The target is a polyhydroxyalkanoic acid system protein from Ferrimonas: MTSIHIQRNHQMGHQGIRDLSERVASELAHRYQIRWRWQGNELRFKRAGASGLLLPETELITVQMKLGLVLMPMAKVIEIEIESQLDALLARQQV

The starting binder is an antibody Fv: VH: EVKLEESGGGLVQPGGSLKLSCAASGFTGGLVYMSWVRQTPDKRLELVAATYYYYDYEYYPDSVKGRFTISRDRAKNTLYLQMSSLKSEDTAMYYCTRVVYSFNELSTYWGQGTLVTVSA VL: DIVMTQSQKFMSTSVGDRVTVTCKASQNIGFQLAWYQQKPGQSPKGLIYSADDRESGVPDRFIGSGSGTDFTLTISNVQSGDLAEYFCQQDLNPNQTFGAGTKLELK

Here is the predicted structure of the unmutated complex.
């Protein structure tokens, strides 16, 4: 359990989900001290012991993460937190 | 000062048993991943057992599964490796290690090692 | 199991040089790669975690890079004390496999 994979549908359009991706990344960077950047259409992020990407697509957004073994006990907590933040932001934007 | 010190190595015949100990001192807080890593005479490194300081978890590679058991005594801050059914290919220097995650930083620590020789 | 391959077993260098040690994973491990240094007669010492983060006290001349399957450890301005064996290790799967090592020697 050292990998996390989350997908969600959305109706925000490509630019909308890219803007949301930046907001998610910026909030996580402030709260959890992650580094992030765009690499093409992938928003890549990294911190000590963890790394991943956000892939915004026209109707889909994907989050993938890999965790080092020292963080494995936190994997489920991390996954739930990311799902909660993503779902909350998606709900506000699509209502 | 953070220190790991292994003991319990020695010469043992094939089929024999040995218990290794790793005393730790100077560690504070954080997530702590603990393991035994062996270095064979050809200098190759292999994980042989792993656990966490605060969580129940054990991992063994197939090469030692069923023969080796990792355990810990948190009151003594000591990690153990019980080895049984020893084979000549188990001959190696055995290191205990810790990976400590704290304050968004990761630190690794290795002891000095204890030699296990399995020969007839 | 994830196989970690260090294709060069030995590398010759001179003090002041820049050398690059390579490590390849048999599958995508993201950034979950560590580098260790082992000097003759000593236990291994952690250098790099998460592919490019130096452990505390590791000199800036040790630079880790890469992600996915291809990783490097670059040592700039090689010192005599850097003559050691270098091992990579994946930290993604519980069987945290090591590369076979690359020994850095003086010319």
């Amino acid at each position: 359990m050292t990998s996390i994979h989350i997908q969600r549908n959305h109706q925000m359009g490509h630019q909308g989900i890219r803007d949301l991706s930046e907001r998610v990344a910026s909030e996580l960077a402030h709260r959890y001290q992650i580094r992030w950047r765009w690499q093409g259409n992938e928003l890549r992020f990294k911190r000590a012991g963890a790394s991943g990407l956000l892939l915004p697509e026209t109707e889909l957004i994907t989050v993938q993460m890999k965790l080092g073994l020292v963080l494995m006990p936190m994997a489920k907590v991390i996954e739930i937190e990311i799902e909660s933040q993503l779902d909350a932001l998606l709900a506000r934007q699509q209502v | 000062e953070v220190k790991l010190e292994e003991s319990g190595g020695g010469l043992v015949q094939p089929g024999g048993s040995l218990k290794l100990s790793c005393a730790a001192s100077g560690f504070t807080g954080g997530l702590v991943y603990m393991s035994w890593v062996r270095q064979t005479p050809d200098k190759r490194l292999e994980l042989v057992a792993a656990t966490y300081y605060y969580y129940d978890y054990e991992y063994y590679p197939d090469s030692v599964k069923g023969r080796f058991t990792i355990s810990r005594d948190r009151a003594k801050n000591t990690l153990y490796l019980q080895m049984s059914s020893l084979k000549s290919e188990d001959t190696a220097m055995y290191y205990c290690t810790r990976v400590v995650y704290s304050f968004n930083e990761l630190s690794t620590y290795w002891g000095q090692g204890t030699l296990v020789t399995v020969s007839a | 199991d994830i196989v970690m391959t260090q294709s060069q077993k030995f590398m010759s260098t001179s003090v002041g040089d820049r050398v690059t040690v390579t490590c390849k994973a048999s599958q995508n491990i993201g950034f979950q790669l560590a580098w260790y240094q082992q000097k003759p007669g000593q236990s291994p010492k952690g250098l790099i975690y998460s592919a490019d983060d130096r452990e505390s006290g590791v000199p800036d001349r040790f630079i880790g890079s890469g992600s996915g399957t291809d990783f490097t450890l670059t040592i700039s301005n090689v010192q005599s004390g850097d003559l050691a064996e270098y091992f990579c290790q994946q930290d993604l799967n519980p069987n945290q496999t090591f590369g076979a090592g690359t020994k850095l020697e003086l010319k």

The site combines a greasy stretch, L69 through P73, with a basic region that includes R35, K46, R47 and K66. VH covers much of the former, while VL meets much of the latter. Binder residues carry a VH or VL label, numbered sequentially along each chain, and unlabelled residues belong to the target.

All structures and binding effects here are computed, not measured. Each mutant is compared with the template, the best design so far.

## Mutant 1: VH 101

VH Y101, in CDR-H3, hydrogen-bonds to R47 and rests against A48, V70 and L71. Does VH Y101->L weaken binding?

Prediction: No, it strengthens it, and this becomes the template. Leucine keeps the V70 and L71 contacts, while the VH F103 backbone bonds to R47 and VH N104 engages Q33 more fully. A smaller, nonpolar side chain probably suits the greasy patch and lets the loop settle.

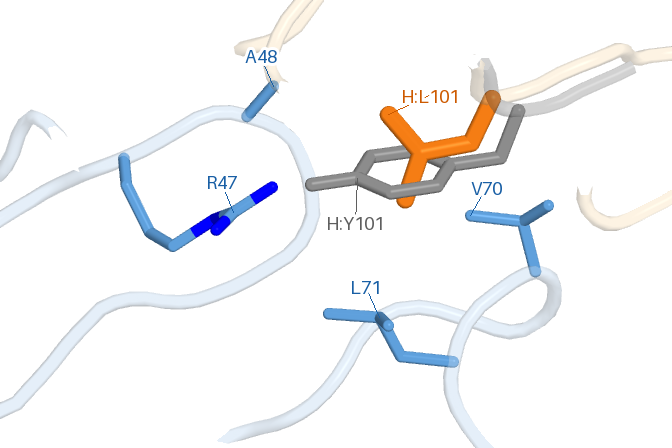
VH Y101->L beside R47, A48, V70 and L71, with the old side chain gray, the new one orange and target residues blue. These views use one predicted model apiece and draw its polar contacts as dashes; the text counts only contacts that most of the models share.

## Mutant 2: VH 101 again

VH L101 lies against V70 and L71. Does VH L101->P raise binding?

Prediction: It doesn't; it lowers it sharply. No reliable bound structure emerges. Proline restricts the backbone and lacks leucine's reach, so it may distort CDR-H3.

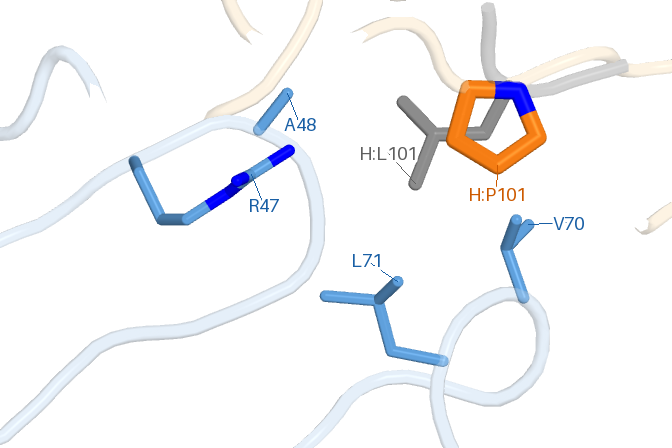
VH L101->P with R47, A48, V70 and L71.

## Mutant 3: VL 93

VL N93, in CDR-L3, only grazes M1 and L69. Is VL N93->M a better binder, a worse one, or equivalent?

Prediction: Equivalent, so the template stays. Methionine settles against M1, and the VL L92 backbone bonds to it, but VL P94 leaves L69. These shifts may cancel.

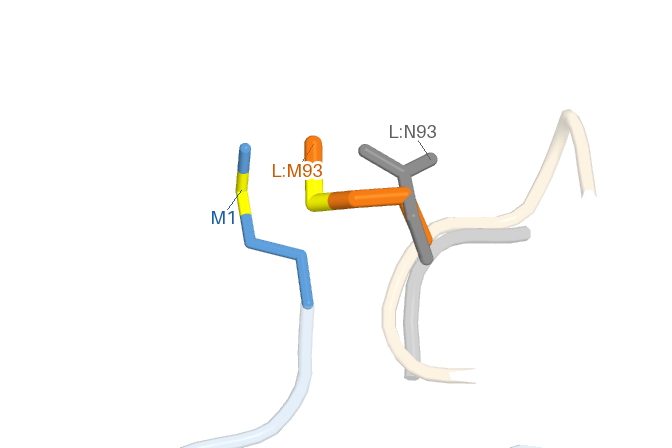
VL N93->M with M1.

## Mutant 4: VH 52 and 55, VL 49

In CDR-H2, VH Y52 bonds to the L69 backbone and covers L69, M72 and P73, while VH Y55 touches P73. Framework residue VL Y49 meets A48. Might VH Y52->N/VH Y55->P/VL Y49->I loosen the binder's hold?

Prediction: Yes, greatly. The binder cannot be placed with confidence. Removing these rings probably strips away too much packing surface, though no single mutation can be blamed.

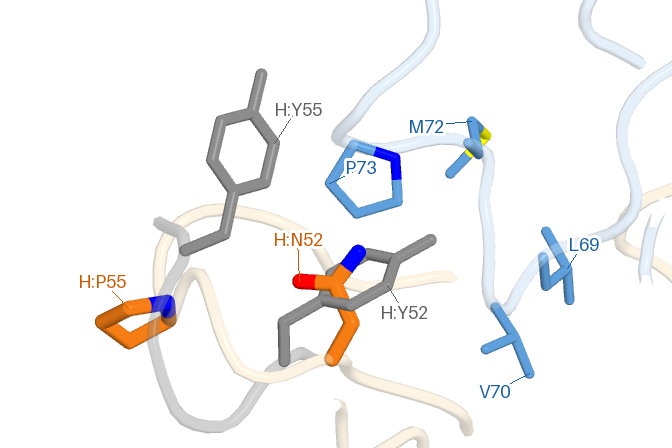
VH Y52->N/VH Y55->P with L69, V70, M72 and P73.

## Mutant 5: VL 92

VL L92, in CDR-L3, leans on K66. Does VL L92->F make a weaker binder?

Prediction: No, binding is essentially unchanged, and leucine stays. The ring also leans on K66, while nearby contacts with S51 and L69 slip. Extra bulk seems to buy nothing.

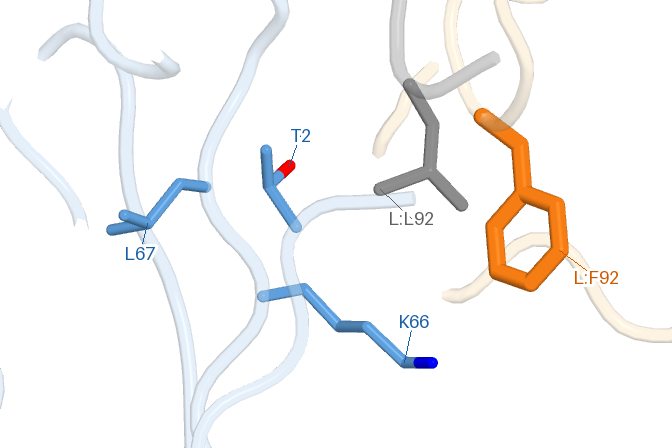
VL L92->F with T2, K66 and L67.

## Mutant 6: VH 55 and 106, VL 93

VH Y55 touches P73, VH L106 in CDR-H3 brushes V70, and VL N93 grazes M1 and L69. Does VH Y55->F/VH L106->I/VL N93->S raise binding?

Prediction: It does, and all three enter the template. Phenylalanine keeps P73, isoleucine now sits against A48, and serine stays peripheral, although VL P94 loses L69. A better nonpolar fit at A48 is plausible, but the credit cannot be divided.

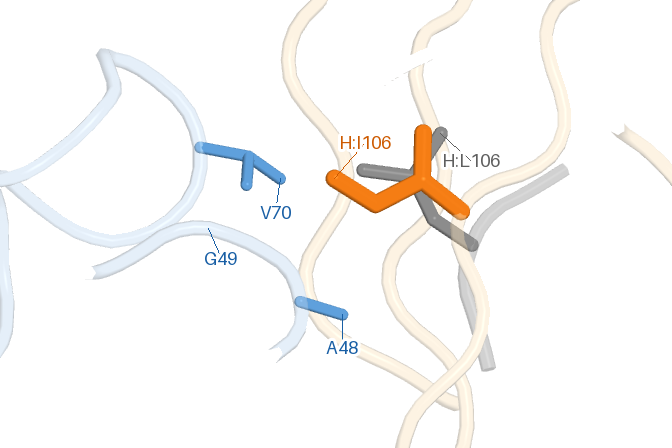
VH L106->I with A48, G49 and V70.

## Mutant 7: VL 32

VL Q32, in CDR-L1, rests against G68. Is VL Q32->K better, worse, or equivalent?

Prediction: Far worse. Lysine keeps G68, lies along K66 and bonds to its backbone, but VH Y52 and VH Y57 lose M72. Positive charge beside this basic region probably costs more than the new contacts repay.

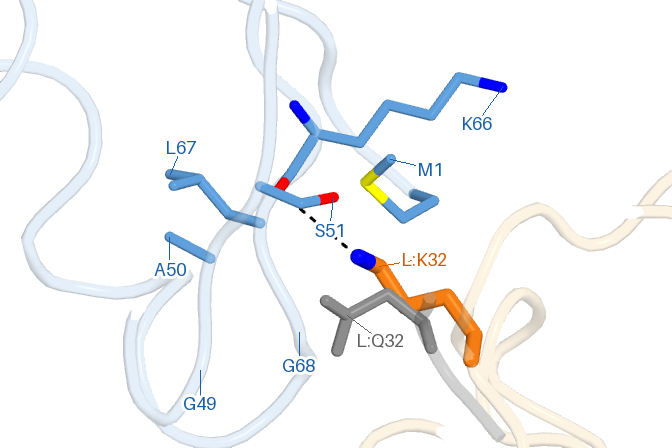
VL Q32->K with G49, K66, L67 and G68.

## Mutant 8: VL 32 again

The template still has VL Q32 against G68. Would VL Q32->E reduce its hold?

Prediction: No, the hold becomes firmer, and glutamate joins the template. It fits against G49, L67 and G68, and VL P94 regains L69. No new salt bridge appears, but the contrast with lysine suggests a general attraction to the positive surroundings.

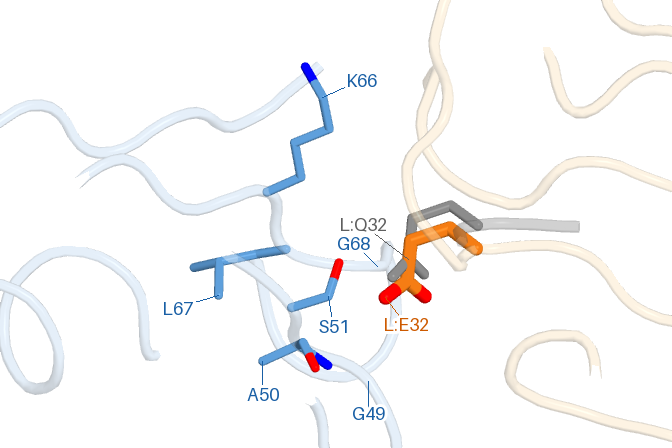
VL Q32->E with G49, K66, L67 and G68.

## Mutant 9: VL 31

VL F31, in CDR-L1, lies over K46 and S51. Does VL F31->Y weaken binding?

Prediction: No, binding is about the same, and phenylalanine stays. Tyrosine makes the same contacts, and its hydroxyl apparently finds no useful partner.

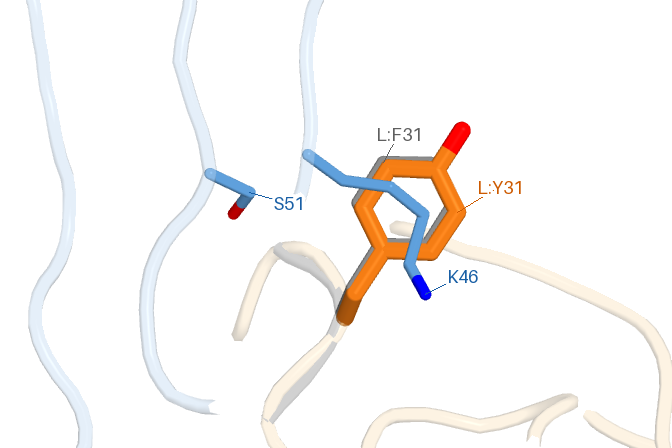
VL F31->Y with K46 and S51.

## Mutant 10: VL 31, 94 and 96

VL F31 covers K46 and S51, while VL P94 and VL Q96 in CDR-L3 meet L69. Does VL F31->Y/VL P94->F/VL Q96->G raise binding?

Prediction: It doesn't; binding is flat, and the template stands. Tyrosine keeps the old contacts, the new phenylalanine meets L69, and glycine has no lasting contact. The larger ring may make up for the missing glutamine.

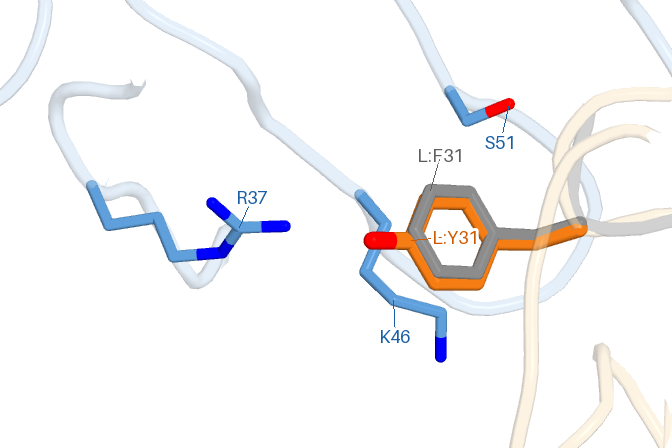
VL F31->Y with R37, K46 and S51.

## Mutant 11: VH 104, VL 53 and 92

VH N104 hydrogen-bonds to Q33 and the A48 backbone and touches R47. VL D53, in CDR-L2, forms salt bridges with R35 and K46, and VL L92 touches M1 and K66. How does VH N104->T/VL D53->G/VL L92->M compare: better, worse, or equivalent?

Prediction: Far worse. Threonine touches Q33 without the hydrogen bonds, glycine gives up the salt bridges, and methionine merely brushes L69. The polar losses are likely culprits, though their shares are unknown.

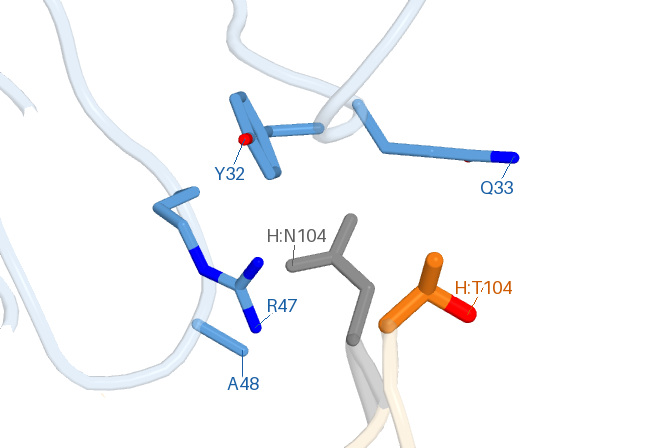
VH N104->T with Y32, Q33, R47 and A48.

## Mutant 12: VH 31, VL 50 and 94

VH L31, in CDR-H1, skims V70, L71 and M74. The VL S50 backbone, in CDR-L2, bonds to K46, and VL P94 meets L69. Might VH L31->H/VL S50->I/VL P94->V loosen the hold?

Prediction: Yes, considerably. Histidine makes no stable contact, isoleucine presses against K46, R47 and A48 without the bond, and valine touches L69 and M72. VH tyrosines lose contacts with V70 and M72, so added bulk may be shifting the binder.

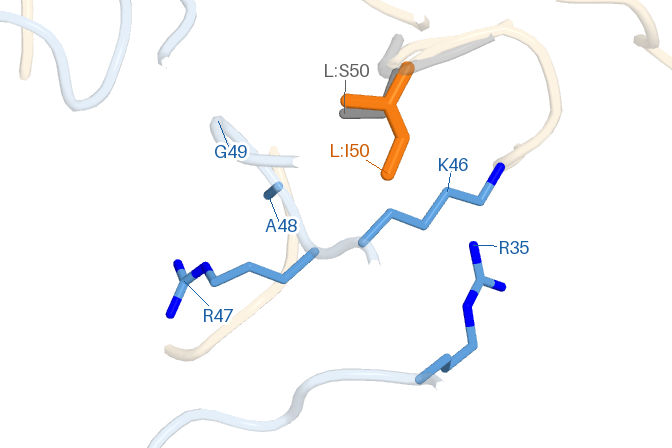
VL S50->I with K46, R47, A48 and G49.

## Mutant 13: VH 103

VH F103, in CDR-H3, lays its ring against Y32 and Q33 and bonds to R47 through its backbone. Does VH F103->G make a weaker binder?

Prediction: No, binding is roughly unchanged, and the template is kept. Glycine loses the ring contacts but retains the backbone bond, suggesting that the side chain contributes little.

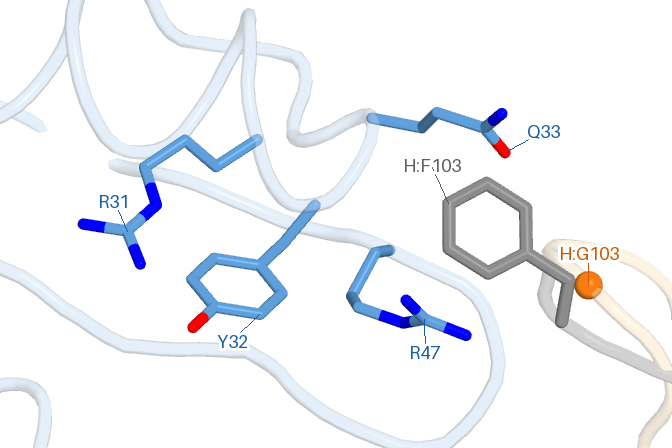
VH F103->G with R31, Y32, Q33 and R47.

## Mutant 14: VH 52, VL 92 and 94

VH Y52 bonds to the L69 backbone and covers L69, M72 and P73. VL L92 touches M1 and K66, and VL P94 meets L69. Does VH Y52->N/VL L92->Y/VL P94->I raise binding?

Prediction: It doesn't; it lowers it. Asparagine hardly reaches P73, and isoleucine only grazes L69. The new tyrosine adds a backbone bond with K66, and VL E32 forms a salt bridge there, but these gains probably cannot replace the lost VH ring.

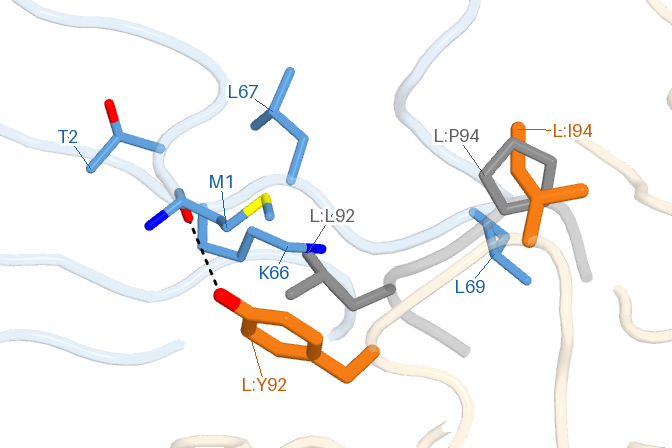
VL L92->Y/VL P94->I with M1, K66, L67 and L69.

## Mutant 15: VL 31, 92 and 96

VL F31 covers K46 and S51, VL L92 touches M1 and K66, and VL Q96 meets L69. Is VL F31->T/VL L92->M/VL Q96->E better, worse, or equivalent?

Prediction: Worse. Threonine keeps its neighbors and adds a backbone bond with S51, methionine loses M1, and glutamate stays against L69. The contacts explain little, though charge beside a leucine may be costly.

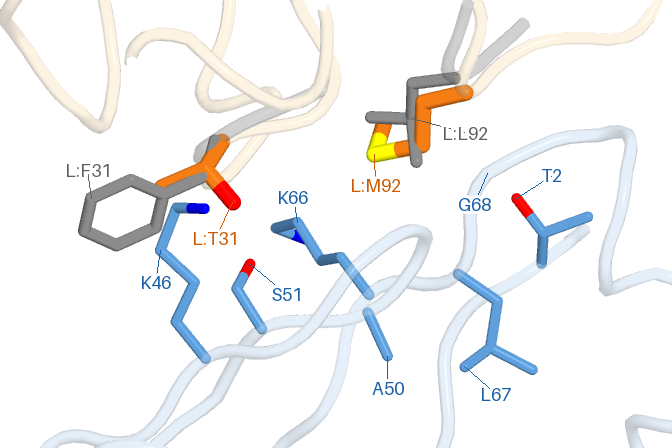
VL L92->M/VL F31->T with K46, S51 and K66.

## Mutant 16: VH 104, VL 29 and 96

VH N104 bonds to Q33 and A48 and touches R47. VL I29, in CDR-L1, brushes K66, and VL Q96 meets L69. Would VH N104->W/VL I29->Q/VL Q96->F reduce the hold?

Prediction: Yes, the hold is reduced. Tryptophan lies against Y32, Q33 and R47 without hydrogen bonds, glutamine still brushes K66, and phenylalanine meets L69. VH tyrosines also lose V70 and M72. Packing may be a poor substitute for asparagine's bonds, although that mutation is not isolated.

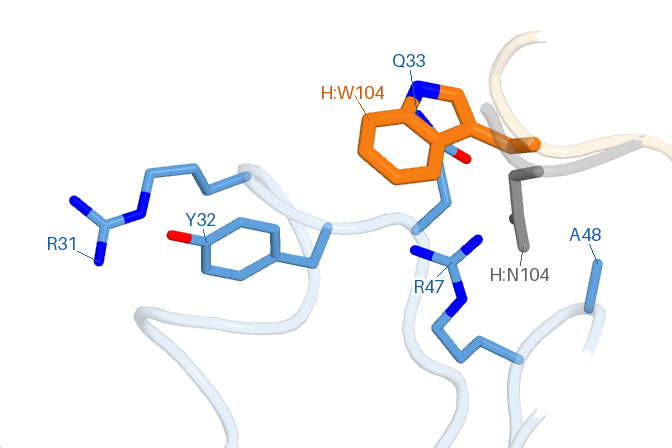
VH N104->W with Y32, Q33, R47 and A48.

## What the target wants

The best design is mutant 8, which carries VH Y55->F/VH Y101->L/VH L106->I/VL Q32->E/VL N93->S. It is predicted to bind far better than the start, with a confidently modelled interface.

Its sequence is: VH: EVKLEESGGGLVQPGGSLKLSCAASGFTGGLVYMSWVRQTPDKRLELVAATYYYFDYEYYPDSVKGRFTISRDRAKNTLYLQMSSLKSEDTAMYYCTRVVLSFNEISTYWGQGTLVTVSA VL: DIVMTQSQKFMSTSVGDRVTVTCKASQNIGFELAWYQQKPGQSPKGLIYSADDRESGVPDRFIGSGSGTDFTLTISNVQSGDLAEYFCQQDLSPNQTFGAGTKLELK

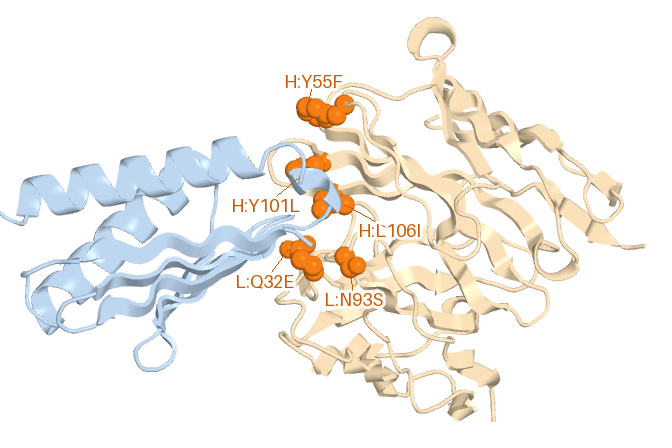
The final complex, with the target pale blue, the binder pale orange and side chains that differ from the start as orange spheres.

The predictions favor nonpolar cover for L69 through P73: aromatic rings at VH 33, 52, 55 and 57, valine at VH 99 and leucine at VH 101. Isoleucine at VH 106 meets A48 nearby.

Toward the basic region they favor acids, with glutamate at VL 32 and aspartates at VL 52 and 53. They also favor keeping VH N104 for its hydrogen bonds and VL S50 small, though the evidence for VH 52, VH 104, VL 50 and VL 53 comes from combined mutations. VH 103 and VL 93 look tolerant, as do VL 31 and 92 toward the aromatic swaps tried alone.

The clearest things to avoid are lysine at VL 32 and proline at VH 101. Be wary, too, of gaining contacts at the cost of the VH grip on V70 and M72, a trade seen in several mutants predicted to bind worse.